# Mutating a helical minibinder against a bacterial START domain protein

## The starting design

The target was a bacterial START domain-containing protein, and the binder was a 94-residue minibinder with four helices. All structures were modelled, and computation rather than experiment decided whether a mutation strengthened, weakened or maintained binding.

Target sequence: MKKLWSGAALATCALTLAAGTARAEEAWKTVAEKPYVVKVRPRPGTEAKDVWAEGELAASAADVQAVLRDVAAYRHWMPYVKESRILKDLPDEGQLTYTRLDLPVVSARDYICNVVLESKLAEDGSGVFAQRWRAEPDAIPQRRRTVRIRLNEGSWRVEPRGEGKSHAVYRFTVDPAGSIPGFLARMGQKDAVEDTFRAVEKRARARAESRARAE

Starting binder: SKEFEQILAKYLMDFHELKKNPKATFAEHLELLKRFIDSLKELLKKNPDDEEGQISLEKAEKKEKELIDSGESDEVLKQKIIKYGSKAKKSLNF

Co-folded model of the target and the binder:
């Protein structure tokens, strides 16, 4: 096998002796199993950690997809979100989004995300919903009295699990920036994941209830 | 600033310890919030342009005033001030 490996350090490449060498990953550490699985791992180059959250939702994948795609509504149900809006539509149903968080004891944070729709459910509800994002912190000017988050990326993957149920994997890596003690930023990740999953589930169930009443 | 970061860390750690005591009173929780406010005021005497300190002080003083002026029972106020500290801690988990 002949490959030119220009400039890419293969810190994760353990086996260059044979084709098909798997990349080594940072080990995930489980920090919660109930009600949702929460795992963390180090992210090279930052004190922020990668977070993997996973669990069952008592809502259909289609309703979960609709909730997660409705960015303008996030301020009504997502924890700490004060503003949420689409700045511009991108190709392939992508979005450039703006979010501002109102936090109890520190300056507000905001971020701009480039959101990519990787997969959407078929009309019959089959398949998988998947989207991912990354921050574009320079897309709009700095806002007064607000700390701009520069590292914010992640994904949702949501699959049907029978009638009215779904399985969700939520991944994220966020550096809240500013004068927040790093060890404190990591102490409550389990609870933050629980709050997010329950809020998504509740919003998605409300959609189903509204639909049932209209019928 | 580092000084603001240290003040915030102390408040949240002291809150974590006080919350472990179910017999802690509203008055004890309020005293903790007042110490946080006082530390922020001292920070701003030395560094009046510390914007995170300014904003944090504004938020903490607004909460203190809300609690003091509410007229609610100590039981309700204790639940509210514990909720504030818990949300402050959780909101920093990114």
């Amino acid at each position: 096998m002949k490959k030119l490996w220009s400039g890419a350090a293969l810190a994760t490449c353990a086996l260059t002796l044979a084709a098909g060498t798997a990349r080594a990953e940072e080990a995930w550490k489980t920090v919660a199993e109930k009600p949702y699985v929460v795992k963390v791992r180090p992210r090279p180059g930052t004190e922020a950690k990668d977070v993997w959250a996973e669990g069952e939702l008592a809502a259909s994948a289609a309703d979960v997809q609709a909730v997660l795609r409705d960015v303008a509504a996030y301020r009504h149900w997502m924890p700490y979100v004060k503003e949420s809006r689409i700045l511009k539509d991108l190709p392939d149903e992508g979005q450039l989004t703006y979010t501002r968080l109102d936090l109890p004891v520190v300056s507000a944070r905001d971020y701009i995300c480039n959101v990519v729709l990787e997969s959407k459910l078929a009309e019959d509800g089959s398949g998988v919903f998947a989207q991912r994002w990354r921050a574009e912190p320079d897309a709009i000017p700095q806002r007064r009295r607000t700390v701009r988050i520069r590292l914010n990326e992640g994904s949702w993957r949501v699959e049907p699990r029978g009638e009215g149920k779904s399985h969700a994997v939520y991944r994220f890596t966020v550096d809240p920036a500013g004068s927040i003690p790093g060890f404190l930023a990591r102490m409550g990740q389990k609870d933050a994941v629980e709050d997010t999953f329950r809020a998504v589930e509740k919003r998605a169930r409300a959609r189903a209830e509204s639909r049932a009443r209209a019928e | 600033s580092k000084e603001f970061e240290q003040i915030l860390a102390k408040y949240l750690m002291d809150f974590h310890e006080l919350k472990k005591n179910p017999k802690a009173t509203f008055a004890e929780h309020l005293e903790l919030l007042k110490r946080f406010i006082d530390s922020l005021k001292e920070l701003l005497k030395k560094n009046p342009d510390d914007e995170e300190g300014q904003i944090s002080l504004e938020k903490a003083e607004k909460k203190e005033k809300e609690l003091i002026d509410s007229g609610e029972s100590d039981e309700v106020l204790k639940q509210k001030i514990i909720k504030y500290g818990s949300k402050a801690k959780k909101s920093l988990n990114f």

Binder helix 1 lay along the target's S179–L184 stretch, touching it through F4, E5, A9, L12 and M13. Helix 3 faced the target loop around V105. There, binder S56 and K59 hydrogen-bonded to the backbone, while E52, E58 and K59 formed salt bridges with target R109, R145 and D102, respectively.

Helix 4 placed Y84 and A88 against target V105 and paired K90 with target D195. The binder's last residue, F94, rested among target L101, L103, V174 and P176. Each round began from the running best, initially this design.

## Round 1: E58Y

With E58Y, predicted binding deteriorated sharply relative to the running best. The glutamate on binder helix 3 had formed a salt bridge with target R145, whereas tyrosine found no steady partner. The binder shifted, and its S1, F4 and E5 lost contacts with target S179. Removing the charge pair may have loosened an anchor for the whole pose. The mutation was dropped.

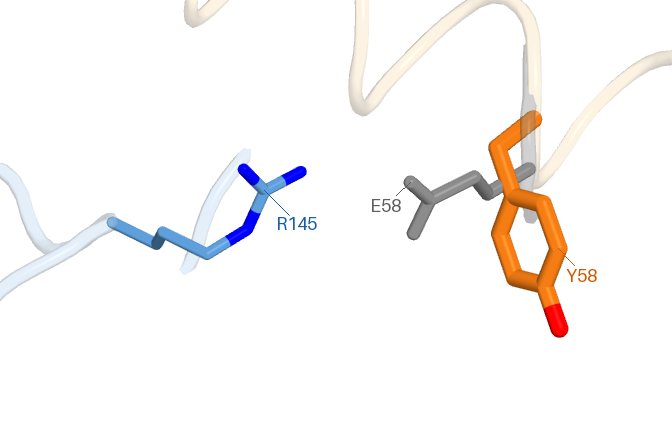
E58Y near target R145, with the old side chain in gray, the new one in orange and target residues in blue. Throughout, dashed lines are the polar contacts of just the one model drawn; a bond that most other predictions lack is treated as absent in the text.

## Round 2: K89I

The binder with K89I was predicted to bind more avidly than the running best. The lysine on helix 4 had only grazed target M187, but isoleucine packed against it. Binder H16 also reached M187 and L8 met target V106, although E52 lost its salt bridge with target R109. A branched hydrocarbon probably suited the nonpolar methionine better than a charged side chain did. K89I was carried forward.

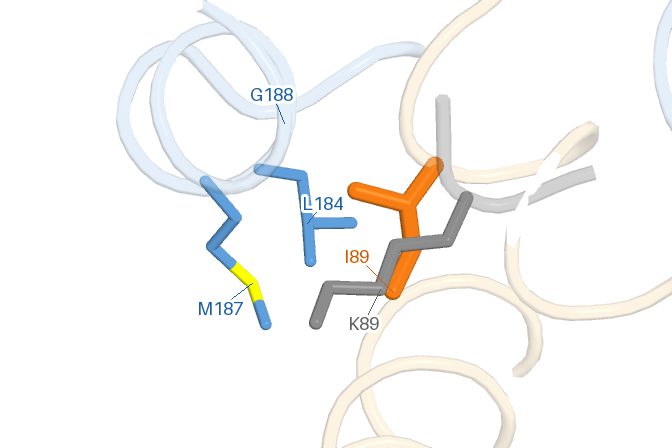
K89I with target L184, M187 and G188.

## Round 3: S56E and Y84E

When S56E and Y84E were made together, computed binding fell steeply. Binder S56 had hydrogen-bonded to the backbone of target V105, and Y84 had covered target P104 and V105. E56 only brushed those residues, E84 made no lasting contact, and the pose moved. Carboxylates were plausibly poor partners for this nonpolar stretch, but the two effects could not be separated. Neither mutation was kept.

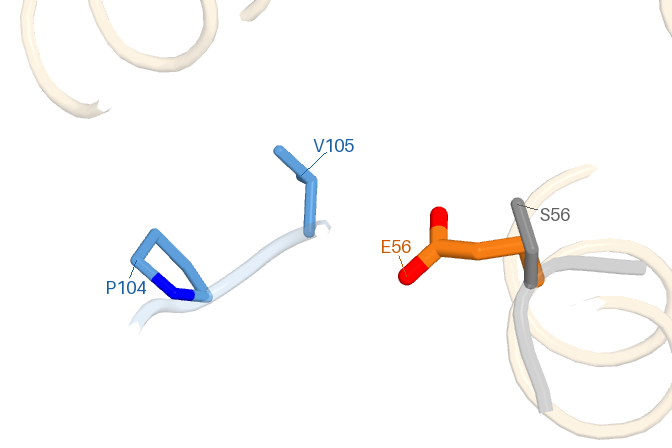
S56E beside target P104 and V105, with the old binder overlaid on the new pose.

## Round 4: S56N

Applying S56N alone sent predicted binding far down. Asparagine preserved the hydrogen bond to the target V105 backbone and added packing on that residue, so the local contacts did not explain the loss. Farther away, binder S1, F4 and E5 lost their respective contacts with target S179, V106 and P181. One reading, which also fitted the glutamate, was that a side chain larger than serine disturbed the binder's seating. Serine stayed.

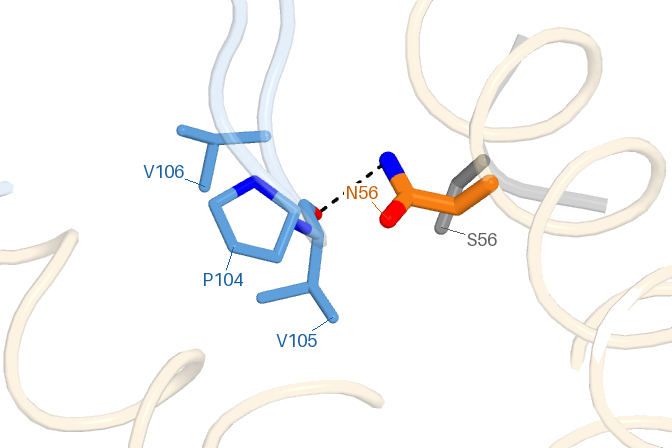
S56N with target P104, V105 and V106.

## Round 5: K87Q and I89E

In the presence of K87Q and I89E, modelled binding appeared diminished. On helix 4, the backbone of K87 had hydrogen-bonded to target Y80, while Q87 barely reached Y80 and P104. E89 gave up the isoleucine's packing and only skimmed target M187 and G188. This agreed with a preference for a nonpolar residue at binder position 89, though K87Q may have contributed. The pair was discarded.

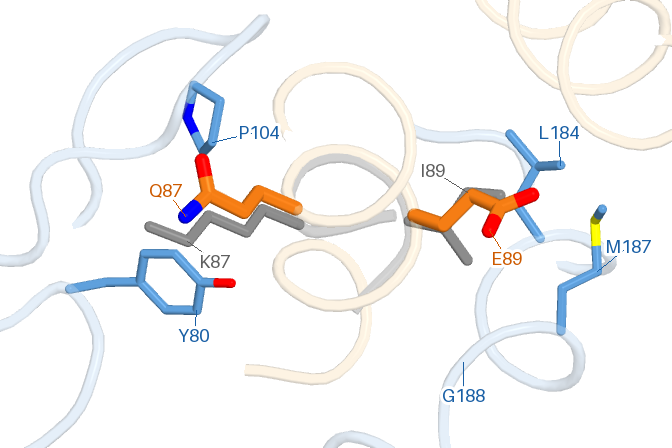
K87Q and I89E with target Y80, P104, L184, M187 and G188.

## Round 6: Y84F

Per the model, Y84F probably left recognition of the target intact. Phenylalanine on helix 4 covered target P104 and V105 as tyrosine had, suggesting that the hydroxyl added little. Binder L8 and L92 lost contact with target V106 at no evident cost. The running best kept Y84.

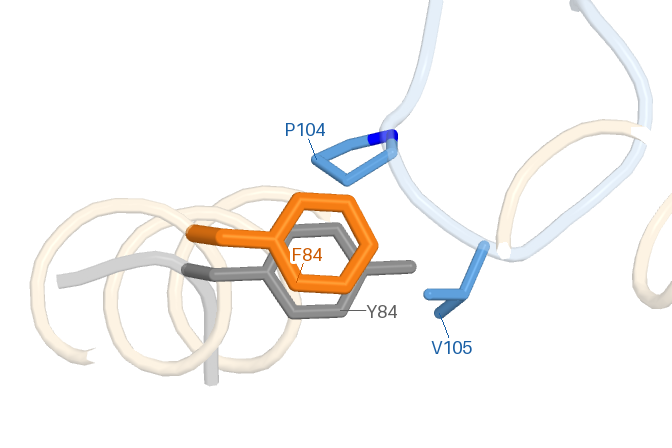
Y84F against target P104 and V105.

## Round 7: K90F

For K90F, predicted binding remained about level with the running best. The helix 4 lysine had lain against target D191, A192 and D195, forming a salt bridge with D195. Phenylalanine touched only D191. Either that bridge was worth little, or new contacts elsewhere, such as binder F36 on target V105, made up for it. The mutation was not adopted.

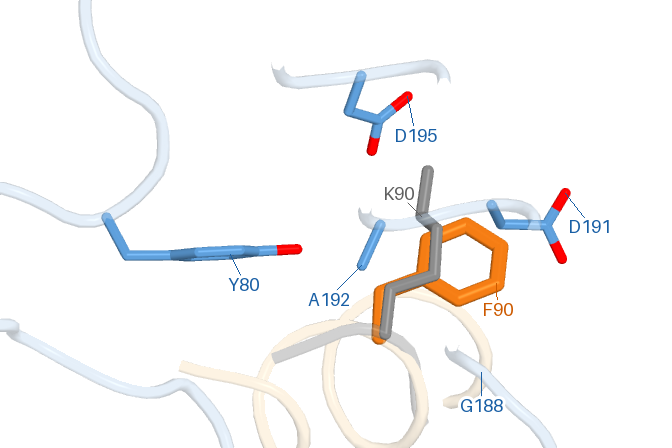
K90F with target Y80, G188, D191, A192 and D195.

## Round 8: L12R

The binder carrying L12R was expected to bind far less avidly than the running best. The helix 1 leucine had packed on target L184. Arginine still did so, and also hydrogen-bonded to its backbone and reached target M187. However, binder I89 lost its own packing on M187. The likely cost was a charge intruding into a hydrophobic patch, which the added hydrogen bond did not repay. Leucine was retained.

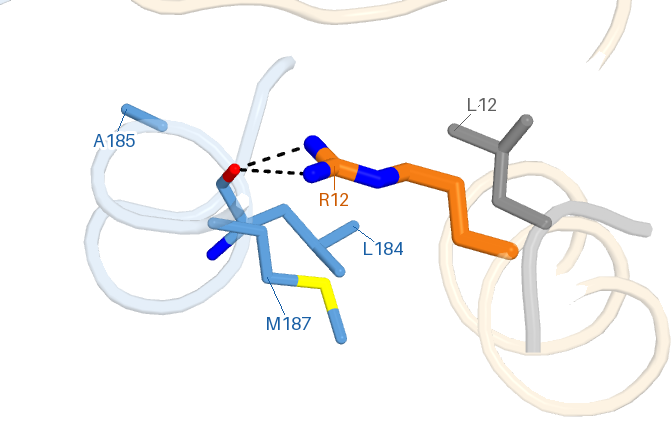
L12R with target L184, A185 and M187.

## Round 9: L12W and K90M

Under L12W and K90M together, computed binding stayed roughly put. Tryptophan packed on target L184 as leucine had. The pose shifted, however, and M90 lay against target L103, R109 and P176, away from the lysine's partners around D195. Binder I89 again lost target M187, so that loss alone seemed insufficient to explain the arginine result. Position 12 appeared to accept nonpolar bulk, although the two mutations could have offset each other. Neither was carried forward.

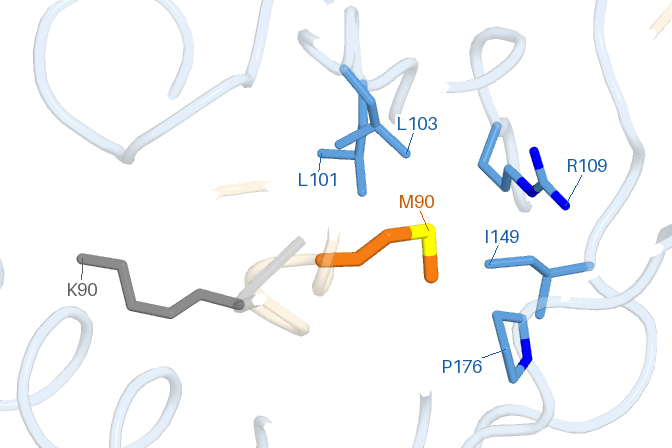
K90M with target L101, L103, R109, I149 and P176, with the old binder overlaid on the new pose.

## Round 10: F4Y and N93S

Once F4Y and N93S were applied, predicted binding went up. On helix 1, Y4 kept the phenylalanine's contact with target S179 but not with V106. On helix 4, N93 had hydrogen-bonded to target Q189 and the A185 backbone. Serine bonded to the backbone of both and no longer touched target A192. Binder F36 and K59 also gained packing on target V105.

The smaller serine may have fitted more closely against the target helix, but neither mutation was tested alone, so the gain could not be assigned. Both joined K89I in the running best.

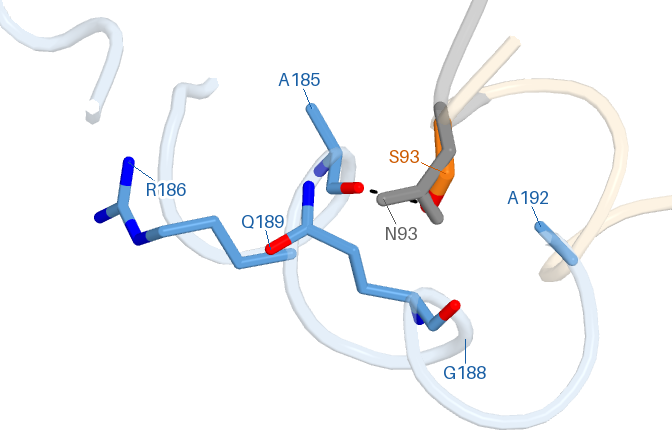
N93S with target A185, R186, G188, Q189 and A192.

## Round 11: Y84W

With Y84W present, modelled binding appeared unaffected. The larger ring met the same target residues, P104 and V105, and nothing else changed notably. The site seemed to have room for extra aromatic surface without rewarding it. Tyrosine remained.

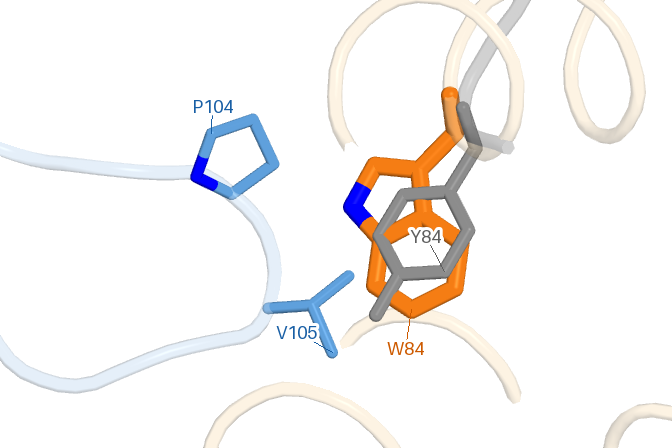
Y84W against target P104 and V105.

## Round 12: S93P

The model indicated that S93P probably preserved recognition of the target. Proline lost the serine's hydrogen bonds to the backbone of target A185 and Q189, and made only glancing contact with V174 and A185. Those bonds therefore looked dispensable. Proline may also have been tolerated because helix 4 ended here, leaving little helix to disrupt. The running best kept S93.

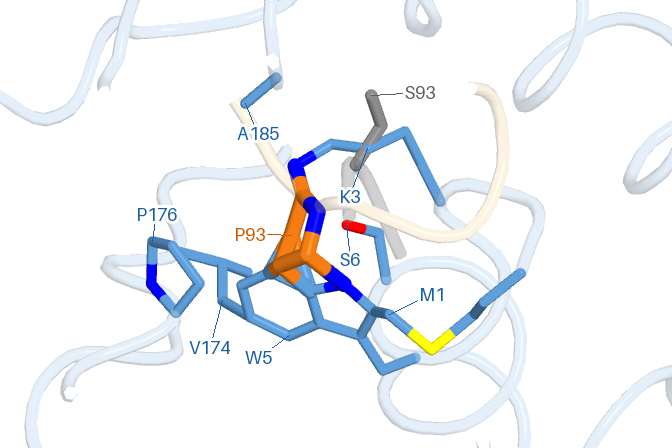
S93P with nearby target residues, including V174, P176 and A185.

## Round 13: Y84A

Predicted binding persisted essentially unchanged with Y84A. Alanine made no steady contact with the target, giving up the ring's packing on P104 and V105. Together with the phenylalanine and tryptophan results, this suggested that binder position 84 contributed little. It also pointed toward S56E in round 3, though a charge at position 84 was never tested alone. Y84A was not kept.

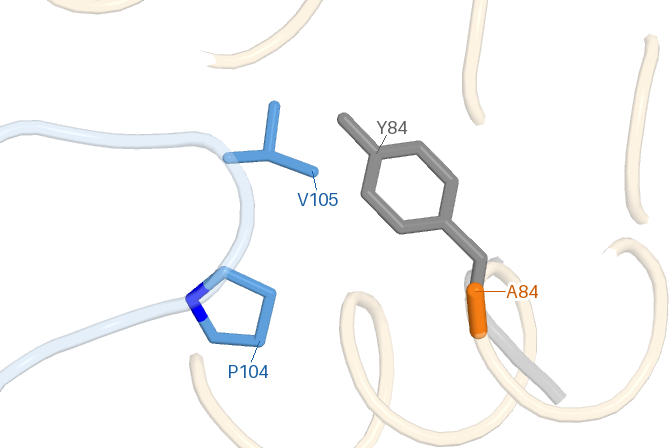
Y84A near target P104 and V105.

## Round 14: E52D and K59N

The binder with E52D and K59N was predicted to bind less avidly than the running best. On helix 3, D52 hydrogen-bonded to target S107 and S179 but lost the glutamate's packing and backbone bond at S179. N59 lost the lysine's salt bridge with target D102 and its bonds to the L103 and V106 backbone, and scarcely touched the loop. Either shortened side chain could have been responsible. Both mutations were dropped.

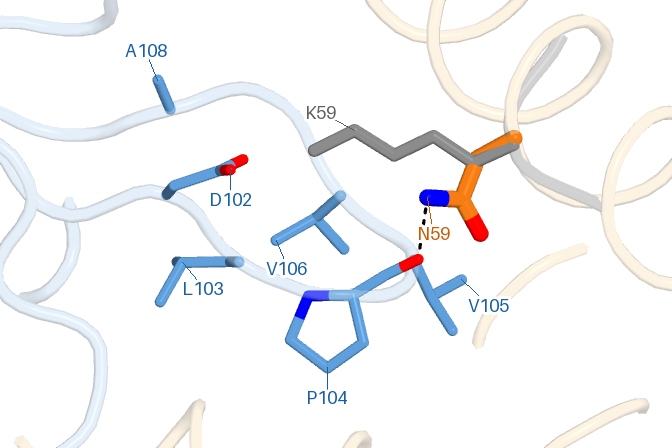
K59N beside the target loop, showing D102 through V106 and A108.

## Round 15: E58P

What followed E58P was a large fall in computed binding. Like tyrosine, proline removed the salt bridge with target R145 and offered no stable contact in return. Binder L8 also lost target V106 and L184. Proline may have strained helix 3, but the missing charge pair was the explanation common to both substitutions. Glutamate stayed.

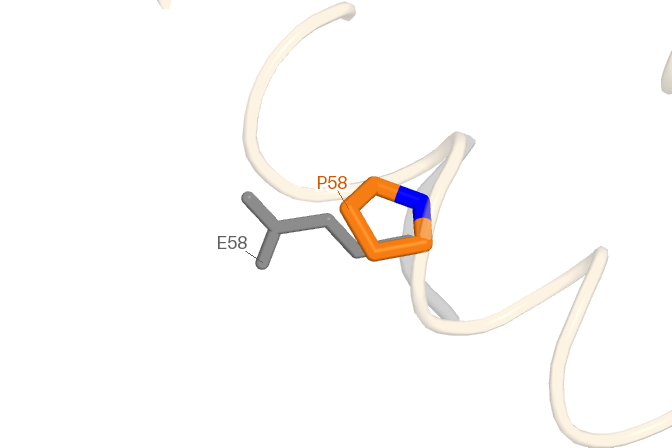
E58P, with the old binder overlaid on the new pose and no target residue close enough to be drawn.

## Round 16: L8D and K90N

When L8D and K90N were applied, predicted binding went down. Binder L8 had packed between target V106 and L184. Aspartate kept V106, lost L184 and formed a salt bridge with target R109, as the pose shifted and helix 1 lost contacts with target S179. N90 retained the lysine's partners, with a hydrogen bond to target D195 replacing the salt bridge. Given the earlier tolerance at position 90, the charge at position 8 was the likelier cause, though it was not isolated. The pair was discarded.

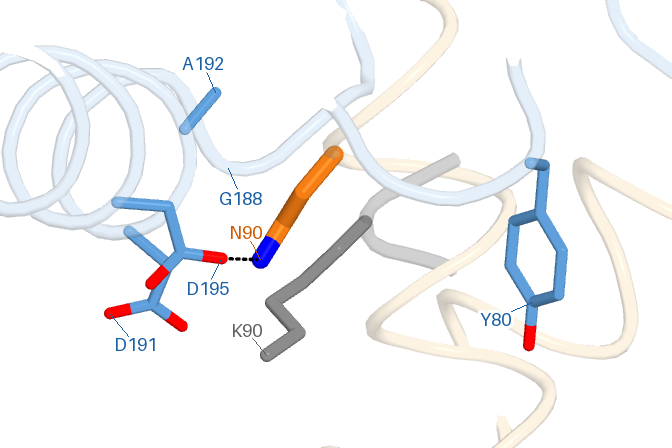
K90N with target Y80, G188, D191, A192 and D195.

## Round 17: K59L

In the presence of K59L, modelled binding appeared much the same. Leucine gave up the salt bridge with target D102 and the backbone hydrogen bonds, but packed on target V105 and V106. Nonpolar contact could apparently substitute for the lysine's polar ones. Asparagine in round 14 had supplied little of either, although E52D clouded that comparison. K59 was retained.

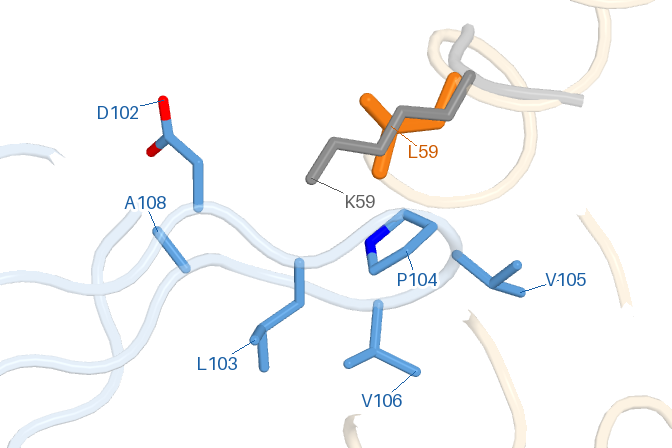
K59L beside the target loop, showing D102 through V106 and A108.

## The final design

The best design overall came from round 10 and carried F4Y, K89I and N93S. It was predicted to bind far better than the starting design, and its interface was modelled with confidence.

Final binder: SKEYEQILAKYLMDFHELKKNPKATFAEHLELLKRFIDSLKELLKKNPDDEEGQISLEKAEKKEKELIDSGESDEVLKQKIIKYGSKAIKSLSF

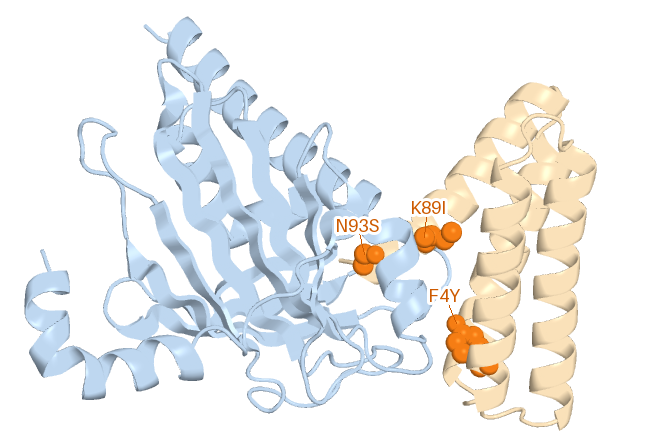
The final complex, with the target in pale blue, the binder in pale orange and the side chains that differ from the start as orange spheres.

## What this target wants from a binder

On helix 3, the predictions favored glutamate at binder position 58, paired with target R145, and a small serine at 56, bonded to the target V105 backbone. Every replacement tried at these positions came with a large predicted loss. Position 59 accepted either lysine or leucine against the target loop, while shortening E52 and K59 together was disfavored.

Against target L184 and M187, the predictions favored nonpolar side chains: isoleucine at binder position 89 and leucine at 8 and 12. Charges were best avoided there, with the clearest evidence at 12 and 89. Y4 and S93 were favored as a pair, and F94 occupied a largely hydrophobic site but was never varied.

Binder positions 84, 90 and 93 tolerated losing contacts, and extra hydrogen bonds or salt bridges did not guarantee a gain. Overall, the predictions favored a binder that kept the R145 charge pair, stayed compact at position 56 and covered the L184–M187 patch with nonpolar surface.